Fitting a nanobody to a Bacillota DNA ligase

The problem at this site was to cover exposed hydrophobic side chains while accommodating the polar backbone and charged groups around them. The target was a DNA ligase from Bacillota, possibly a single domain of it, and the binder was a 120-residue nanobody. All structures and binding outcomes here were computed, and none was measured.

Target sequence: MFRGEKIVFTGKLDTLSRKQAQDLVSALGGKPQAAVTKDTTILVIGKATISLFQEDSRSLKMQKVEALQEEGQAISVLSEKAFLEQVSAHLNQVVGMMKVNGK

Starting binder: QVQLQESGGGLVQAGGSLRLSCAASGSIFGIILMGWYRQAPGKEREFVAGINDDGITLYADSVKGRFTISRDNDTVYLQMNSLKPEDTAVYYCAAYVLERGRPIRLLKYWGQGTQVTVSS

Predicted starting complex, target first:
């Protein structure tokens, strides 16, 4: 499901450690990245959302993604919830394909 | 496109109360943060209160105990009690929105502002 996707995480996640999240990306065919690059396709943002009003600066990863988006790079931003909802939807689809194949 | 529509501002005597509302509409994938800022004449815009999608709140020290932020889906409310002349300002709704599209973008939106005037 993440084939061709290069995924960066920023901020503290509620449900997964950073390692668990990165391992999940790898298991689903994507490439987890420690830093935002010109090849990055997805940024997943964690629990630090209330600080966006209090802090004048976003995380360094968020700032870099915003700059690359202004330059035209197609990077999607997802919350942890939205990321997990996509994984959940994929797994449900996989299970559905097993039933069609007589499983 | 996302729009924020504010209501509830007005003129009130010191010690009085007002309730502000802000409804978000448009191409919304999700809203991770909603809140209020204010700007008095000749001053910089300042943070007042914020609430995230988990219901966690944050208040500026100047309004703690007097103002209450709450949220129902894509609508945020600010209950303002024990109003003081120093609370006189234009109040702006703000939101951080995951906007539908390819790619999905995190964008900050502002309302047009609503005047709150507290007479002595």
């Amino acid at each position: 499901m993440f084939r061709g996707e290069k995924i960066v995480f920023t901020g503290k996640l509620d449900t997964l450690s950073r390692k668990q999240a990165q391992d999940l990306v790898s298991a689903l065919g994507g490439k987890p990245q420690a830093a935002v690059t010109k090849d990055t396709t997805i940024l997943v943002i964690g629990k630090a959302t209330i600080s966006l009003f209090q802090e004048d600066s976003r995380s360094l990863k968020m700032q870099k993604v915003e700059a690359l988006q202004e330059e035209g790079q197609a990077i999607s931003v997802l919350s942890e919830k939205a990321f997990l909802e996509q994984v959940s939807a994929h797994l449900n689809q996989v299970v559905g394909m097993m039933k069609v194949n007589g499983k | 496109q996302v729009q924020l529509q504010e209501s509830g501002g007005g003129l009130v005597q010191a010690g009085g109360s007002l309730r502000l509302s802000c409804a978000a509409s448009g191409s919304i994938f999700g809203i991770i943060l909603m809140g209020w800022y204010r700007q008095a004449p000749g001053k910089e815009r300042e943070f007042v209160a914020g609430i995230n999608d988990d219901g966690i709140t944050l208040y500026a020290d100047s309004v703690k105990g007097r103002f209450t932020i709450s949220r129902d889906n894509d609508t945020v409310y600010l209950q303002m009690n024990s109003l003081k002349p120093e609370d006189t300002a234009v109040y702006y709704c703000a939101a951080y929105v995951l906007e539908r599209g390819r790619p999905i973008r995190l964008l900050k939106y502002w309302g047009q502002g609503t005047q709150v005037t507290v007479s002595s």

Residues are numbered sequentially along each chain, not by an antibody convention. In the starting model, the binder's L33, Y37, F47 and Y96 gathered around target F53, while CDR3 ran alongside the target strand at S76 and V77. This design was the first reference, and each round's replacements were made on the best design so far.

In round 1, I32D+Y96S rendered the binder far less sticky in the prediction. I32 in CDR1 had rested on target T49, and Y96 in CDR3 on target L52 and F53. The variant had no reliable pose, plausibly because a carboxylate and a small hydroxyl side chain made poor substitutes for that nonpolar cover.

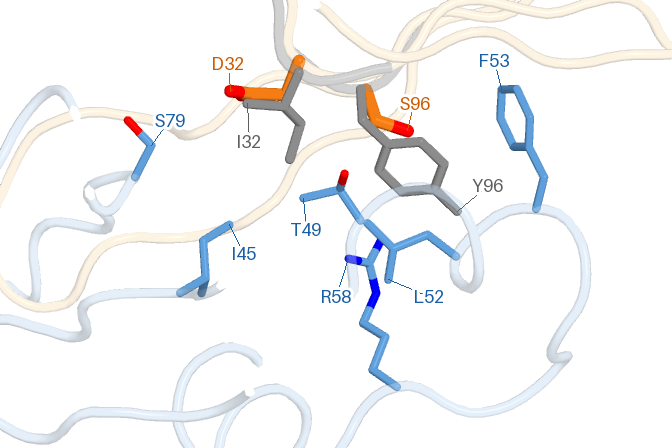
I32D+Y96S overlaid on the reference pose near target T49, L52 and F53, with old side chains gray, new ones orange and target residues blue. Each close-up shows one of several predicted models, with close polar atoms joined by dashes; only those that persist from model to model count as bonds in the text.

In round 2, adding I32L+A94Y+L98G was predicted to make binding much weaker. The model could no longer place the binder with confidence. Glycine removed the CDR3 side chain that had met target V77, and tyrosine may have been too large where A94 had only grazed target F53.

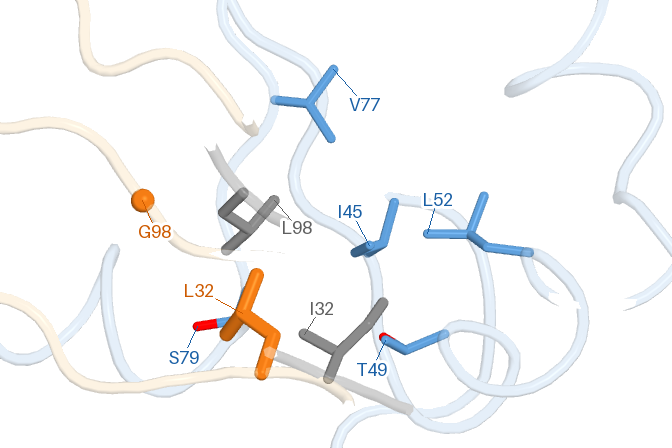
I32L and L98G near target T49, L52 and V77.

In round 3, A94I+Y96M was expected to raise affinity, and it became the reference. I94 lay against target F53, which alanine had hardly reached, while M96 kept F53 but gave up target L52. Binder I32 picked up L52, binder F47 moved from F53 to target I50, and binder I56 reached target K47. Binder Y37 lost both its packing and its hydrogen bond to F53. The pair seemed to have rebuilt a better aliphatic seat for the ring.

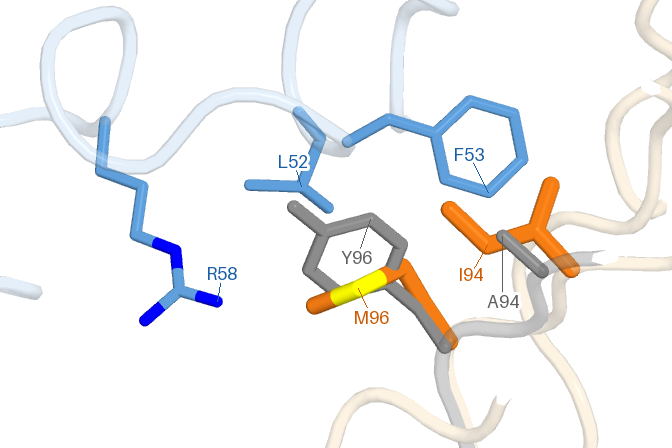
A94I+Y96M beside target L52 and F53.

In round 4, the binder given I94L+L98N+L106D was judged likely to bind far worse. These CDR3 positions had covered target F53, V77 and L78, and no dependable pose remained. Putting an amide and a carboxylate against the strand's hydrophobic side chains was a likely cause, although the reshaping at 94 could also have mattered.

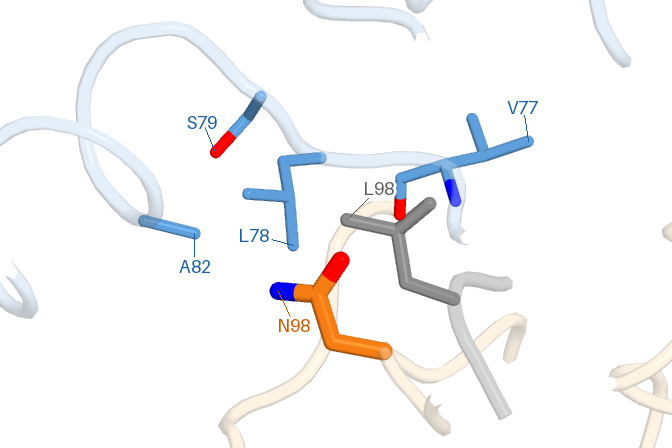
L98N near target V77, L78, S79 and A82.

In round 5, the N52T+L98D+P103I variant's computed affinity was far below that of the reference. Binder N52 in CDR2 had hydrogen-bonded to the backbone of target A48, L98 had covered target V77 and L78, and P103 had lain over target A74 to S76. The new pose was uncertain. Threonine may have been too short for that bond, and aspartate again brought polarity to a greasy patch.

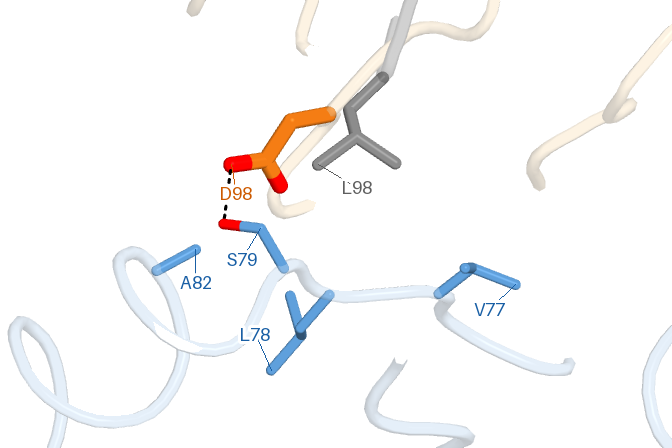
L98D near target V77, L78, S79 and A82.

In round 6, the model indicated that I32P+L106F greatly diminished binding. I32 had touched target A48 and L52, and L106 target V77. Both replacements were nonpolar, yet no credible complex emerged. Proline could have distorted CDR1, or the rigid phenyl ring could have fitted badly beside V77.

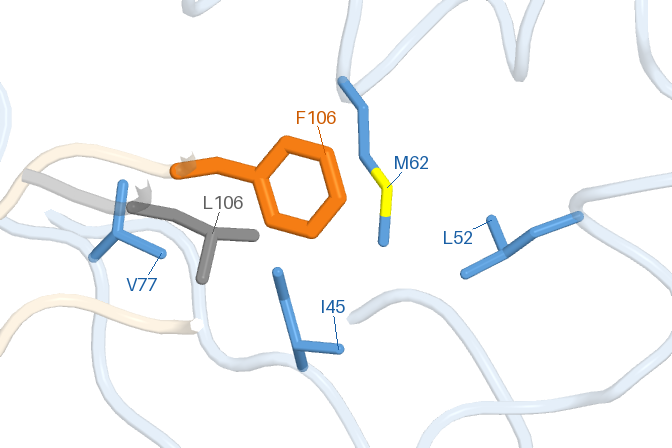
L106F among target I45, L52, M62 and V77.

In round 7, L33A+I104T left the modelled binder far less sticky, with no settled pose. L33 in CDR1 had spanned target A48 to I50, L52 and F53, a reach alanine could not match. I104 had hydrogen-bonded to target S76 and V77 through its backbone, which threonine would retain, so the loss of leucine seemed the likelier explanation.

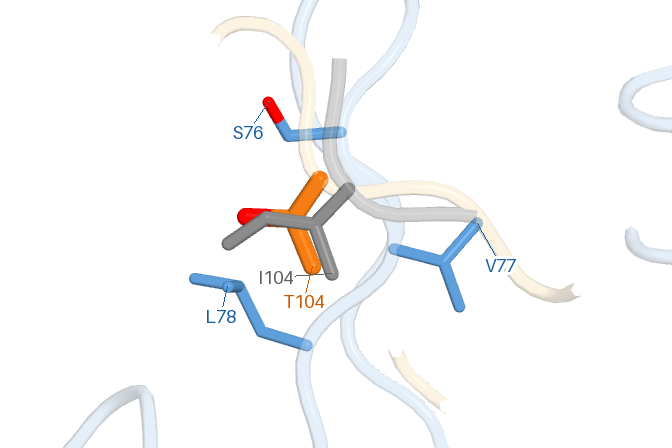
I104T beside target S76, V77 and L78.

In round 8, I32L+L33A+I104T was predicted to make binding much weaker than the reference's. This was the previous variant with leucine added at the position facing target A48 and L52. The pose remained unresolved, so that replacement did not compensate for the other two.

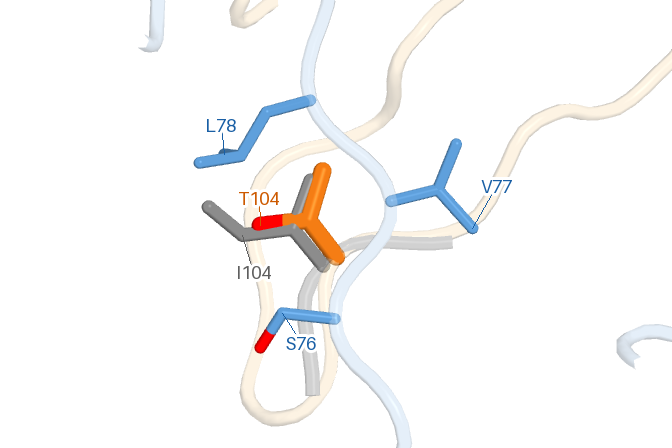
I104T, from the triple variant, beside target S76, V77 and L78.

In round 9, I32L+L58K+P103V was expected to increase affinity, and all three were carried forward. L32 kept target A48 but released L52. K58 in CDR2 still lay on target I50, presumably through its hydrocarbon stem, and V103 covered target A74 to S76 as proline had. Binder I104 gained a backbone hydrogen bond to target Q69, while binder I56 and L106 lost target K47 and V77, respectively. Valine may have let CDR3 settle better along the strand, but the contacts did not single out a cause.

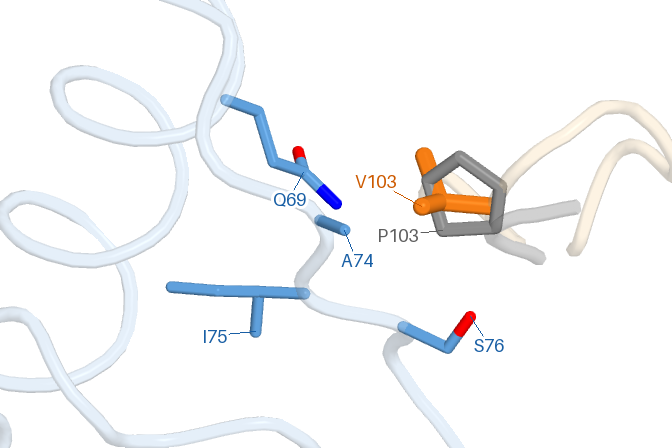
P103V near target Q69, A74, I75 and S76.

In round 10, a binder carrying L33T+I56K+R105P was predicted to bind far worse and could not be placed reliably. Binder I56 had only brushed target K47 and I50, and binder R105 target Q69 and E70, whereas L33 had been central. Threonine probably covered target I50, L52 and F53 poorly, though proline next to the strand-pairing I104 was also suspect.

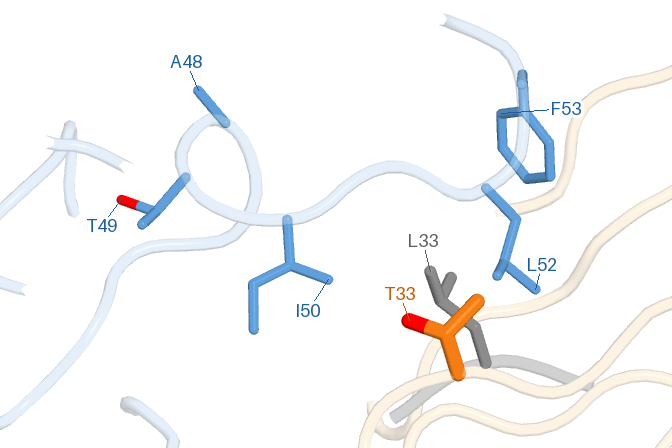
L33T facing target A48, T49, I50, L52 and F53.

In round 11, the D54Q+L98M variant's computed affinity was higher, making it the reference. D54 in CDR2 had formed a salt bridge with target K47 but sat near the like charge of target D14. Neutral Q54 gave up both interactions and only skimmed target D14 and E80. M98 shifted from target V77 and L78 to L78, S79 and A82. Binder D53 gained a hydrogen bond to S79, binder L32 also reached S79, and binder Y37 regained target F53, while L33 released target A48 and T49. Relief of repulsion and methionine's flexible reach could each have contributed.

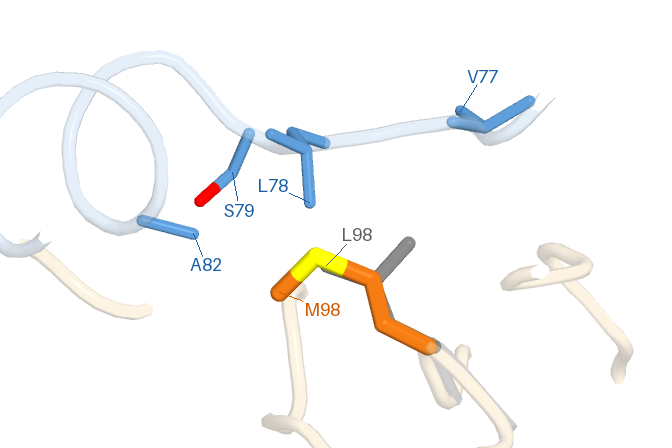
L98M against target V77, L78, S79 and A82.

In round 12, according to the model, F29W+D53S sharply diminished binding. F29 in CDR1 had rested on target L78, and D53 in CDR2 had hydrogen-bonded to target S79 and, through a backbone bond, to K81. No trustworthy pose was left. Serine may have fallen short of S79, or the larger indole may have crowded L78.

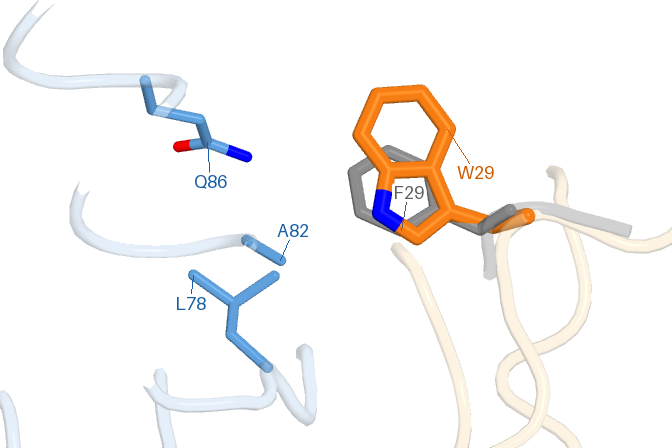
F29W near target L78, A82 and Q86.

In round 13, G35S+G50S+I51S rendered the binder less sticky in the prediction. Binder G35 had just met target F53, binder G50 and I51 had just met target I50, and none of the serines held a steady contact. Binder L33 lost target I50 and L52, and Y37 lost F53. New contacts from binder Q54 to target D14, including a hydrogen bond, and from binder L106 to target M62 evidently did not compensate. Serines in place of the glycines may have taken up room that the target's side chains needed.

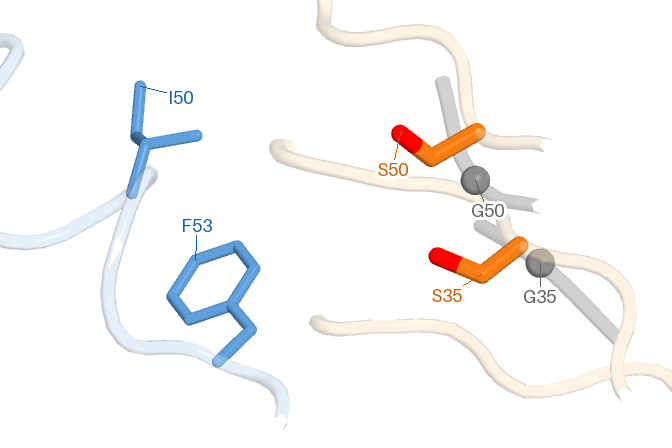
G35S and G50S near target I50 and F53.

In round 14, adding L33Y+D53S was predicted to weaken binding greatly, and the pose became indeterminate. Tyrosine may have overfilled the space where leucine met target I50, L52 and F53, while serine again removed the carboxylate near target S79 and K81.

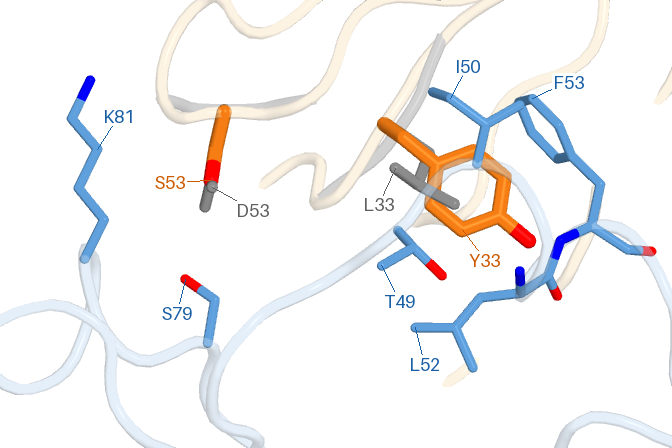
L33Y+D53S overlaid on the reference pose near target I50, L52, F53, S79 and K81.

In round 15, L33Y+I56P was expected to lower affinity steeply, and it gave no convincing complex. D53 was intact here, and I56 had made only glancing contact with target I50. That strengthened the case against tyrosine at 33, although proline might itself have bent CDR2.

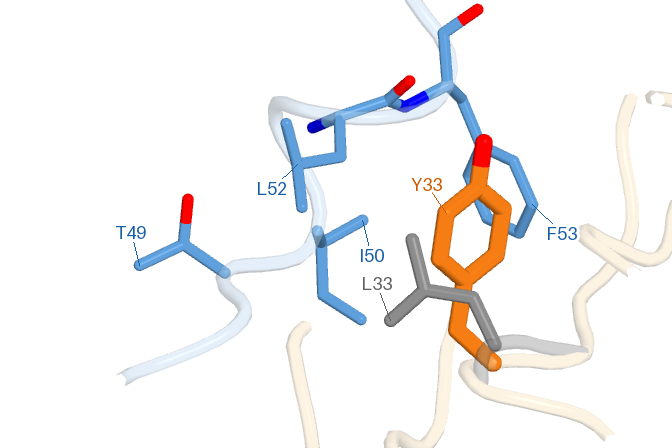
L33Y overlaid on the reference pose near target T49, I50, L52 and F53.

In round 16, the binder given L32D+D53Q+A95W was judged likely to bind far worse, with no well-defined pose. Aspartate replaced the leucine lying on target A48 and S79, glutamine altered the polar contact with target S79 and K81, and tryptophan added bulk where A95 in CDR3 had scarcely reached target F53. Any of these could have been responsible.

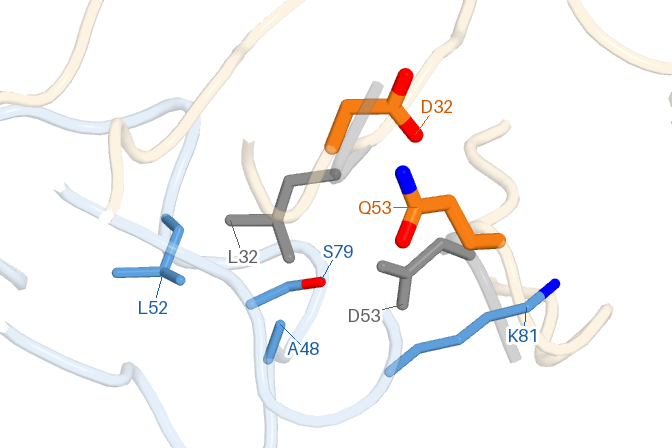
L32D and D53Q overlaid on the reference pose near target A48, L52, S79 and K81.

The best design overall came from round 11 and carried I32L+D54Q+L58K+A94I+Y96M+L98M+P103V. It was predicted to bind far better than the start, with a confidently modelled interface.

Final binder: QVQLQESGGGLVQAGGSLRLSCAASGSIFGILLMGWYRQAPGKEREFVAGINDQGITKYADSVKGRFTISRDNDTVYLQMNSLKPEDTAVYYCIAMVMERGRVIRLLKYWGQGTQVTVSS

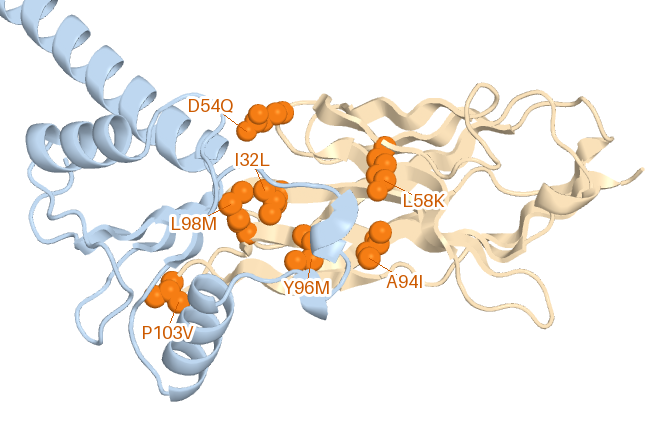
The whole final complex, with the target pale blue, the binder pale orange and the side chains that differ from the start as orange spheres.

The predictions favored a close hydrophobic fit around target I50, L52 and F53. The binder supplied it with leucine at 33, isoleucine at 94 and methionine at 96, supported by Y37, F47 and the stem of K58, with glycines leaving room at 35 and 50. Along target A74 to A82, they favored nonpolar side chains at binder F29, L32, M98, V103 and L106, and the backbone pairing of I104 with target S76 and V77.

Polar contacts completed the modelled interface: binder N52 to the backbone of target A48, D53 to target S79 and K81, R105 to target E70, and K108 to the backbone of target F53. The best design also had a neutral side chain at 54, near target D14.

The predictions disfavored variants that shrank or enlarged binder L33, replaced D53, put aspartate at 32, 98 or 106, or introduced new prolines or bulky rings into the contact loops. Because replacements always came in groups, these were recurring patterns and not verdicts on single residues.